The target was transcription and mRNA export factor ENY2, from Pyroglyphidae.

Target sequence: MNITNIEDEESKFRRDAHRYLIESGERDRLVQILNDKLKTCEWHHNVSICCRELLSEIGVDNINFDSLVEHITPKAKDMVPNDVKSEMVNIIQTTLEKKFNVR

Starting nanobody, numbered sequentially along the chain: QVQLVESGGGLVQAGASLRLSCAASGSSSELDSGVFGWYRQAPGKQRELVAAIFAVNDGTNYADSVKGRFTISRDRAKNMVYLQMNSLKPEDTAVYYCNFMIFEGVSLVHSWGQGTQVTVSS

Modelled complex:
């Protein structure tokens, strides 16, 4: 018997929820909702400015695709307006509550 | 899905000019939300960014080696992106690739053309 392989319930729930979101098509729906919300605010404009500033700071000669992704992705995530983040959290919670009865 | 097709490459002598074209296919909302770029890859070297144009504000960035000689521009009505290359040098010899970057959600994705060869003889 290998006691160290006992999985806790929270880790199992995260995997089950992730699998559900993908297999049901809910992940794609949630991404589309996010895309629509980001189009109705200044997010794309502000991220574009941030990306151009990043290119200027690093220098075009010093950048490749992987480096650009590494630098811009966390900044792009941080620039999502708080009301959009809150709305997405609520939508995700509601979706998971319907399937898994979670709060 | 954005698709990109490059044209305009060829063999020229040093000091000559070429204009590369990139035809982009996609929705206006996609093409106006992203960043077009020209990359190049010389034999035995890594692919490098040469020039970028940001669709939201037409802002541009250039590699130092091409500043003052190359100009990236866009025709929004035709969904064309251009690279005007003046005062070409043998060092500019490479396959040139059109690129488009866009966010899907908060994830950055690329679309690439198949490339067009530029050869500059001394």

All structures here were predicted, and each effect came from comparing computed interfaces rather than from measurement.

## Variant 1: Phe54Leu + Gly59Ser

The bottom line on Phe54Leu + Gly59Ser was far poorer predicted binding than the starting design. In the binder's CDR2, Phe54 had rested against target Ser48, Cys51, Arg52 and Leu55, while Gly59 only grazed Arg52. No reliable pose emerged, and either replacement could have been responsible.

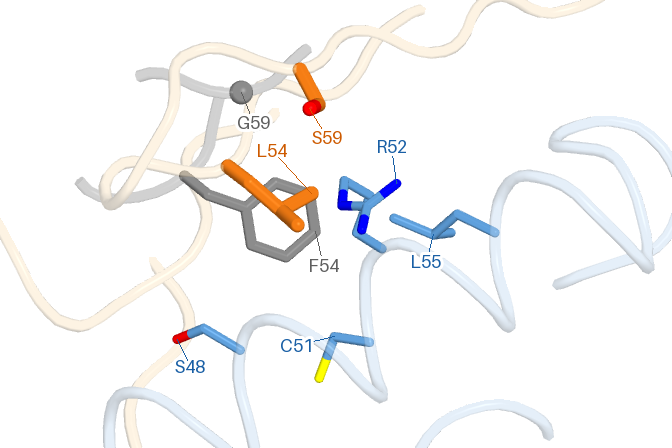
Phe54Leu + Gly59Ser near target Ser48, Cys51, Arg52 and Leu55, with old side chains gray, new ones orange and target residues blue. In every panel, a dashed line is a polar contact in that particular model; the text counts only contacts that most of the models share.

## Variant 2: Phe54Gln

For Phe54Gln, the predicted consequence for complex formation was a loss. The pose again became uncertain. A flexible, polar glutamine was probably a poor substitute for a broad aromatic ring lying against the target helix.

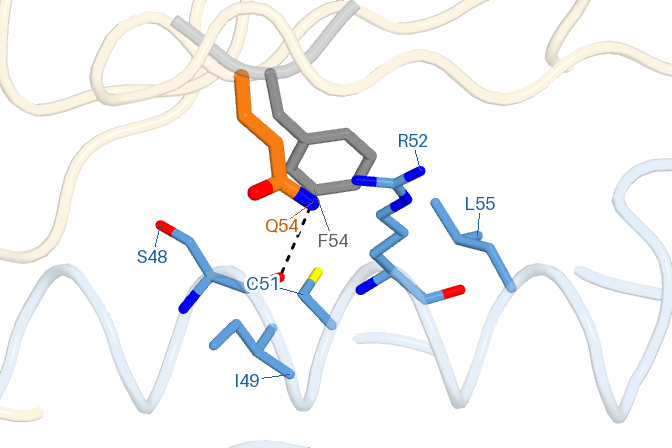
Phe54Gln beside target Ser48, Cys51, Arg52 and Leu55.

## Variant 3: Leu108Ala

Carrying Leu108Ala, the binder formed a stronger predicted interaction and became the current lead. This CDR3 position still touched target Val69, but its surroundings shifted. Binder Val56 reached target Ser48, binder Asn61 gained a hydrogen bond to target Arg52, and binder Asp64 packed against target Asp61. Meanwhile, binder Met101 and Phe103 lost contact with target Leu68 and Ala76, respectively. The smaller side chain may have let the nanobody settle more comfortably.

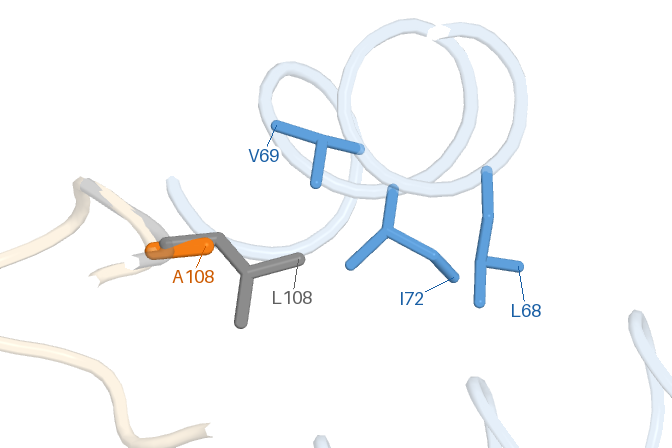
Leu108Ala beside target Leu68, Val69 and Ile72.

## Variant 4: Gly59Gln

After Gly59Gln, predicted affinity was about level with the current lead. Glutamine lay against target Arg52, which glycine had hardly reached, but the extra contact brought no clear benefit and was not kept.

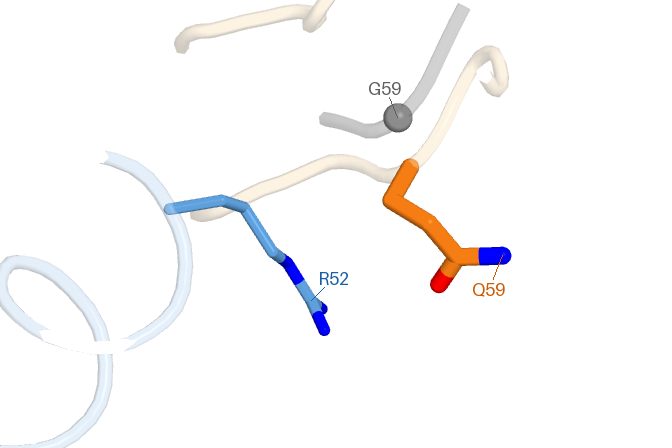
Gly59Gln beside target Arg52.

## Variant 5: Asn61Ser + Phe103Pro

Versus the current lead, Asn61Ser + Phe103Pro was predicted to bind far worse. In CDR2, Asn61 had hydrogen-bonded to target Arg52 and Ser56 and touched Leu55. In CDR3, Phe103 had nestled against the target's hydrophobic Trp43, Val47 and Ile72. Serine has less reach, and proline removes the aromatic ring while constraining the backbone, so either could explain the lack of a dependable pose.

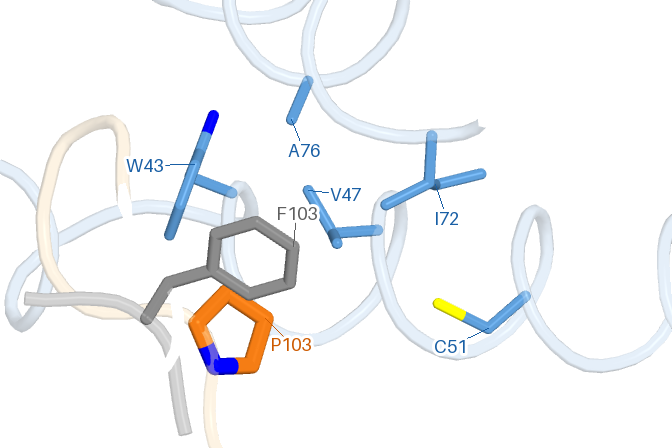
Phe103Pro among target Trp43, Val47, Ile72 and Ala76.

## Variant 6: Asn61Arg

The verdict on Asn61Arg was far poorer predicted binding. No convincing pose remained. Arginine probably could not reproduce the compact amide's hydrogen bonds, and it would bring a bulky positive group close to target Arg52.

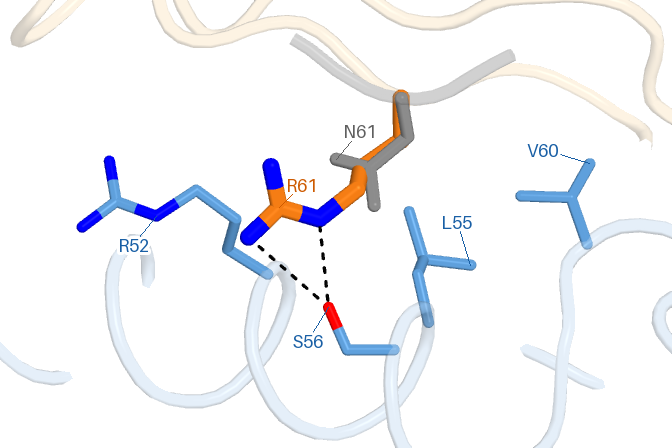
Asn61Arg near target Arg52, Leu55, Ser56 and Val60.

## Variant 7: Gly59Gln + Phe103Gln

For Gly59Gln + Phe103Gln, the computed effect on complex formation was a large loss. The binder could not be placed with confidence. Since Gly59Gln alone had been harmless, the likely cause was Phe103Gln, which offered a polar amide to the greasy patch around target Trp43, Val47 and Ile72.

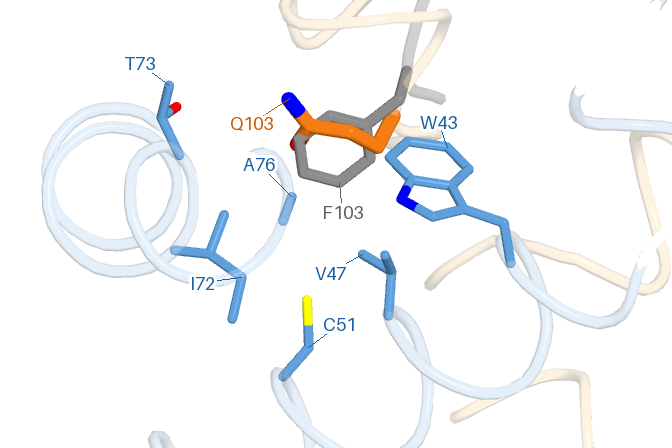
Phe103Gln among target Trp43, Val47, Ile72 and Ala76.

## Variant 8: Ser107Glu

With Ser107Glu, the modelled interaction roughly matched that of the current lead. Neither side chain at this CDR3 position made lasting contact with the target, so the new charge apparently found no partner. Serine stayed.

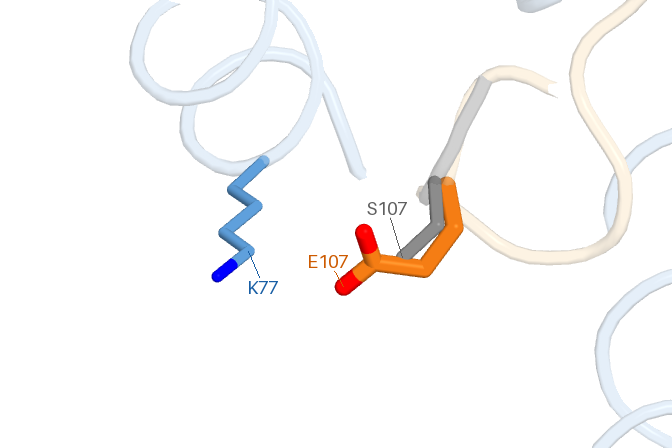
Ser107Glu with target Lys77.

## Variant 9: Thr60Gly + Asn61Trp

After Thr60Gly + Asn61Trp, the binder showed a large drop in predicted affinity. Both original CDR2 residues had hydrogen-bonded to target Arg52, Thr60 through its backbone. Glycine might have loosened the loop and tryptophan might have crowded the site, but without a trustworthy pose or separate tests, the cause stayed open.

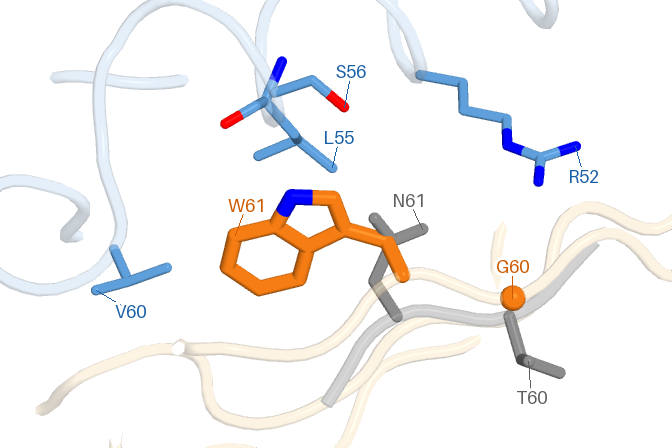
Thr60Gly + Asn61Trp near target Arg52, Leu55, Ser56 and Val60.

## Variant 10: Asn57Asp

Compared with the current lead, Asn57Asp was predicted to bind about equally well. Asparagine in this CDR2 position had only brushed target Arg52, whereas aspartate packed against it and formed a salt bridge. However, binder Thr60 and Asn61 lost their hydrogen bonds to that arginine. The trade apparently broke even, and the replacement was dropped.

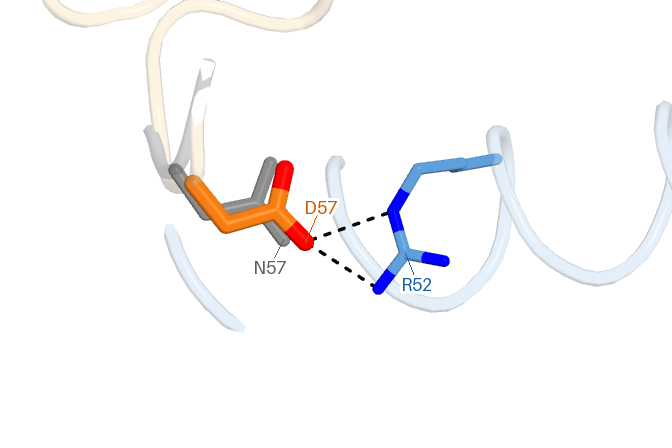
Asn57Asp beside target Arg52.

## Variant 11: Ala52Met

The bottom line on Ala52Met was poorer predicted binding. Alanine in CDR2 had scarcely touched target Leu55, while methionine reached Leu68. Binder Met101, Phe103 and Trp112 gained contacts with target Leu68, Ala76 and Phe65, respectively, but binder Asn61 lost its hydrogen bond to target Arg52. The added bulk may have nudged the binder into a less favorable position despite the extra packing.

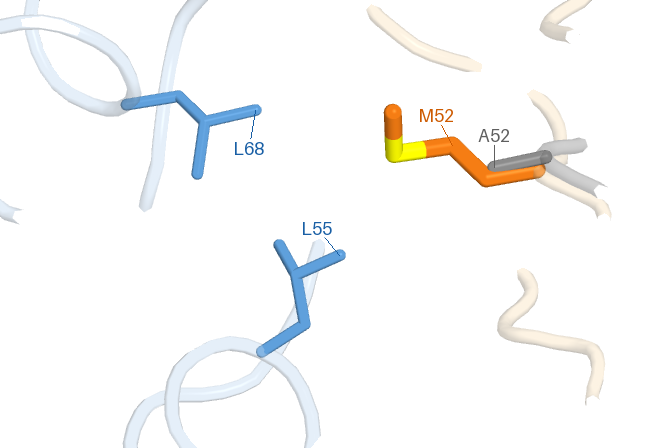
Ala52Met near target Leu55 and Leu68.

## Variant 12: Phe54Leu

For Phe54Leu alone, the predicted consequence was a large loss in complex formation. Phenylalanine had covered target Cys51, Arg52 and Leu55, and leucine yielded no reliable pose. Together with the glutamine result, this suggested that the site needed the ring's size and flat shape, beyond simple hydrophobicity.

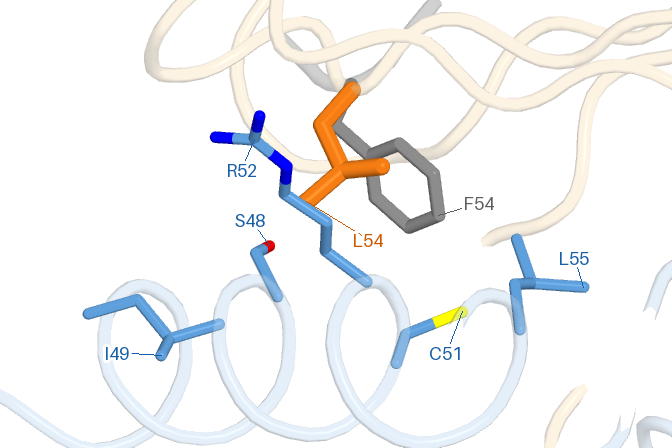
Phe54Leu beside target Ser48, Cys51, Arg52 and Leu55.

## Variant 13: Gly59Leu

Carrying Gly59Leu, the binder made a weaker predicted interaction than the current lead. Leucine pressed against target Arg52, and binder Phe103 and Trp112 picked up target Ala76 and Phe65. But the contacts that binder Val56, Asn61 and Asp64 had gained with Leu108Ala disappeared. A branched, nonpolar side chain seemed to suit this spot less well than glutamine.

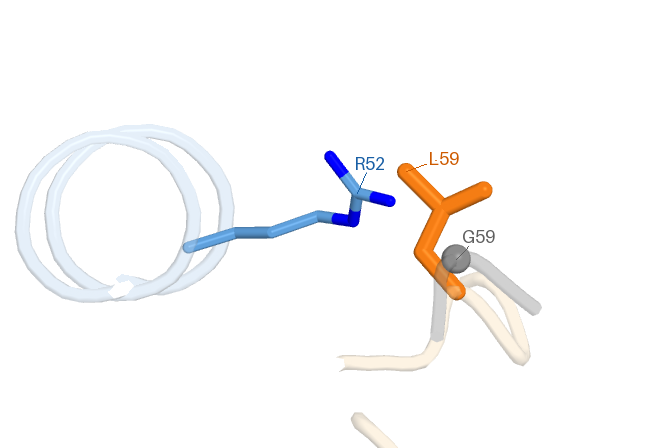
Gly59Leu beside target Arg52.

## Variant 14: Gly59Gln + His110Met

After Gly59Gln + His110Met, predicted affinity rose, and this variant became the current lead. Gln59 again lay against target Arg52. In CDR3, Met110 kept histidine's contact with target Phe65 and also reached Asp66, although binder Val56 lost touch with target His45. Gly59Gln alone had changed little, which pointed to methionine or to the combination. Its flexible, nonpolar chain may have fitted the Phe65 ring better.

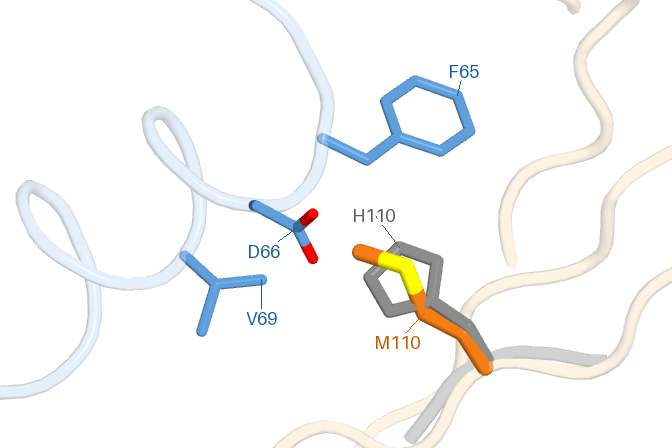
His110Met beside target Phe65, Asp66 and Val69.

## Variant 15: Gln59Asp

Versus the current lead, Gln59Asp was predicted to bind worse. Aspartate kept the contact with target Arg52 and added a salt bridge, but the hydrogen bonds from binder Thr60 and Asn61 to that arginine vanished, just as with Asn57Asp. The charge probably drew Arg52 away from its existing partners.

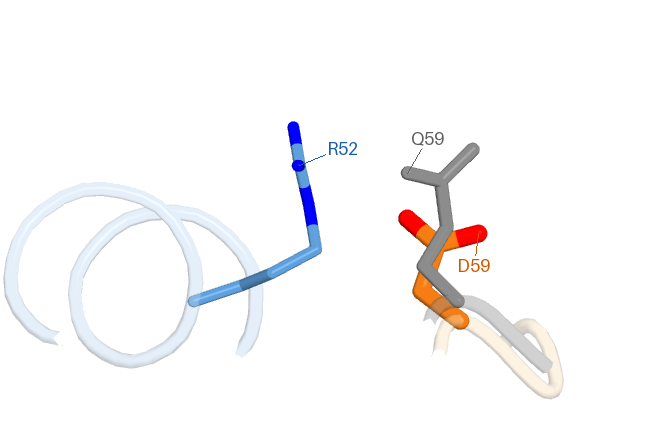
Gln59Asp beside target Arg52.

## Variant 16: Gly105Asn

The result for Gly105Asn was poorer predicted binding. This CDR3 position retained its backbone hydrogen bond to target Asn35 and added packing against Val31 and Leu34. Those contacts did not explain the loss, though the loop may have depended on glycine's backbone freedom.

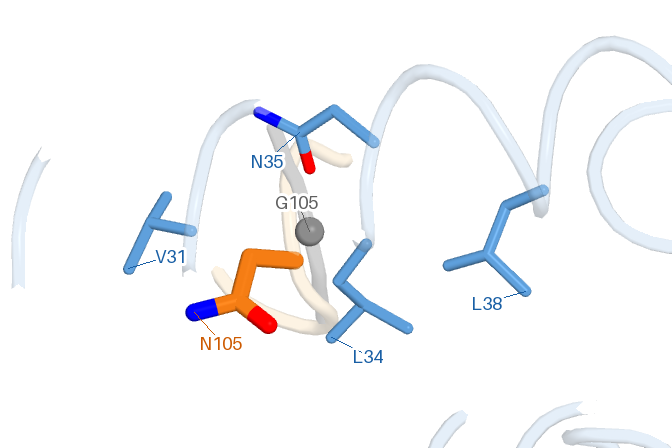
Gly105Asn near target Val31, Leu34, Asn35 and Leu38.

## Variant 17: Ser33Leu

For Ser33Leu, the computed effect on complex formation was a gain, making it the current lead. Both side chains at this CDR1 position touched target His44, but leucine probably offered the ring more nonpolar surface. Binder Val56 also regained contact with target His45.

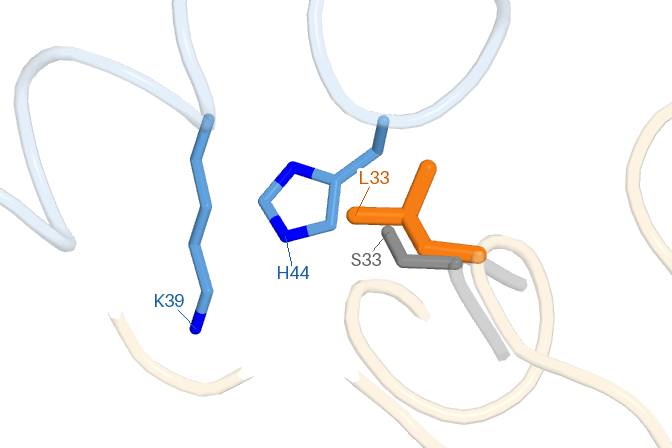
Ser33Leu near target Lys39 and His44.

## Variant 18: Leu33Phe + Phe54Glu

With Leu33Phe + Phe54Glu, the predicted interaction was far weaker than that of the current lead. No credible pose was found. Leu33 had rested on target His44, and Phe54 on the stretch from Ser48 to Leu55. Earlier results made the loss of Phe54's ring the likelier cause, but Leu33Phe was never tested alone.

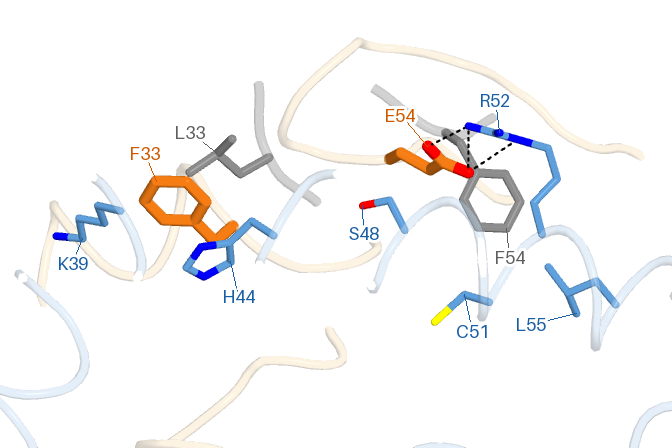
Leu33Phe + Phe54Glu near target His44, Ser48, Cys51, Arg52 and Leu55.

## Variant 19: Thr60Asn + Ala108Arg

After Thr60Asn + Ala108Arg, predicted affinity fell far below that of the current lead. Asn60 kept the backbone hydrogen bond to target Arg52, while Arg108 still touched target Val69 and added a salt bridge to Asp66. In the framework, binder Ala63 gained contact with target Val60, and binder Asp64 stopped packing against target Asp61. These shifts hardly explained so large a loss. Restoring bulk at position 108 was a plausible cause, but neither replacement was isolated.

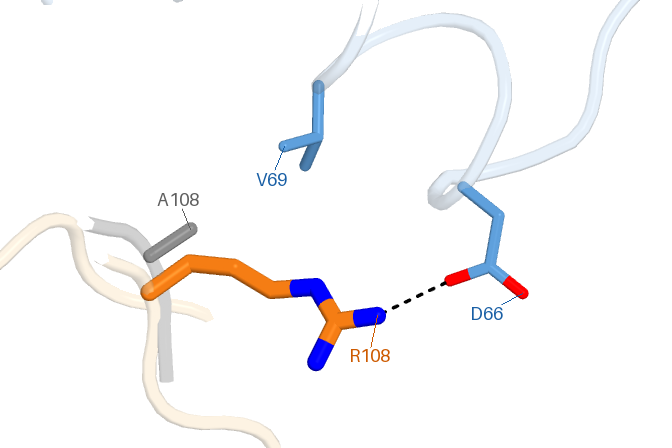
Ala108Arg beside target Asp66 and Val69.

## The final design

The best design was variant 17, carrying Ser33Leu + Gly59Gln + Leu108Ala + His110Met. It was predicted to bind far better than the starting nanobody, with moderate confidence in the modelled interface.

Final sequence: QVQLVESGGGLVQAGASLRLSCAASGSSSELDLGVFGWYRQAPGKQRELVAAIFAVNDQTNYADSVKGRFTISRDRAKNMVYLQMNSLKPEDTAVYYCNFMIFEGVSAVMSWGQGTQVTVSS

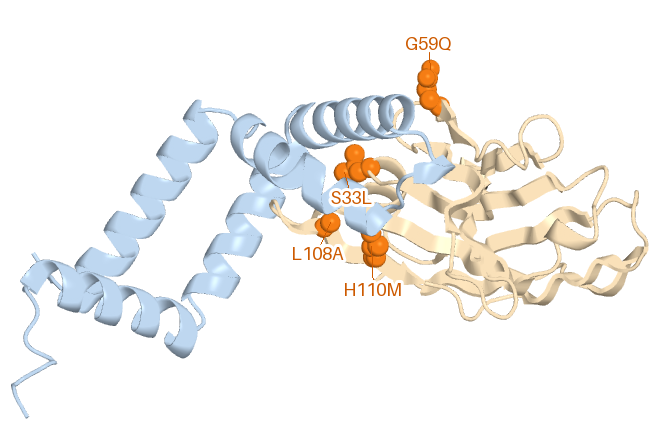
The final complex, with the target pale blue, the binder pale orange and side chains that differ from the start as orange spheres.

## What this target wants

The predictions favored aromatic anchors on the binder: Phe54 against target Ser48, Cys51, Arg52 and Leu55, and Phe103 against target Trp43, Val47 and Ile72. Every variant that replaced either fared worse, although Phe103 was only changed alongside another residue.

Around target Arg52, they favored neutral hydrogen-bonding partners: the Thr60 backbone, a compact Asn61 that also reached target Ser56, and Gln59, which was tolerated alone and hydrogen-bonded to the arginine in the final model.

Elsewhere, the preferred binder had leucine at 33 against target His44, a small alanine at 108 against Val69, and methionine at 110 against Phe65. That target ring was also surrounded by binder Val35, Tyr39, Leu49, Ala52, Asn99 and Met101.

The predictions argued against enlarging binder positions 52, 61, 105 and probably 108, and against leucine or aspartate at 59. They also gave no reason to chase salt bridges to target Arg52, which came at the cost of existing hydrogen bonds and never improved predicted binding.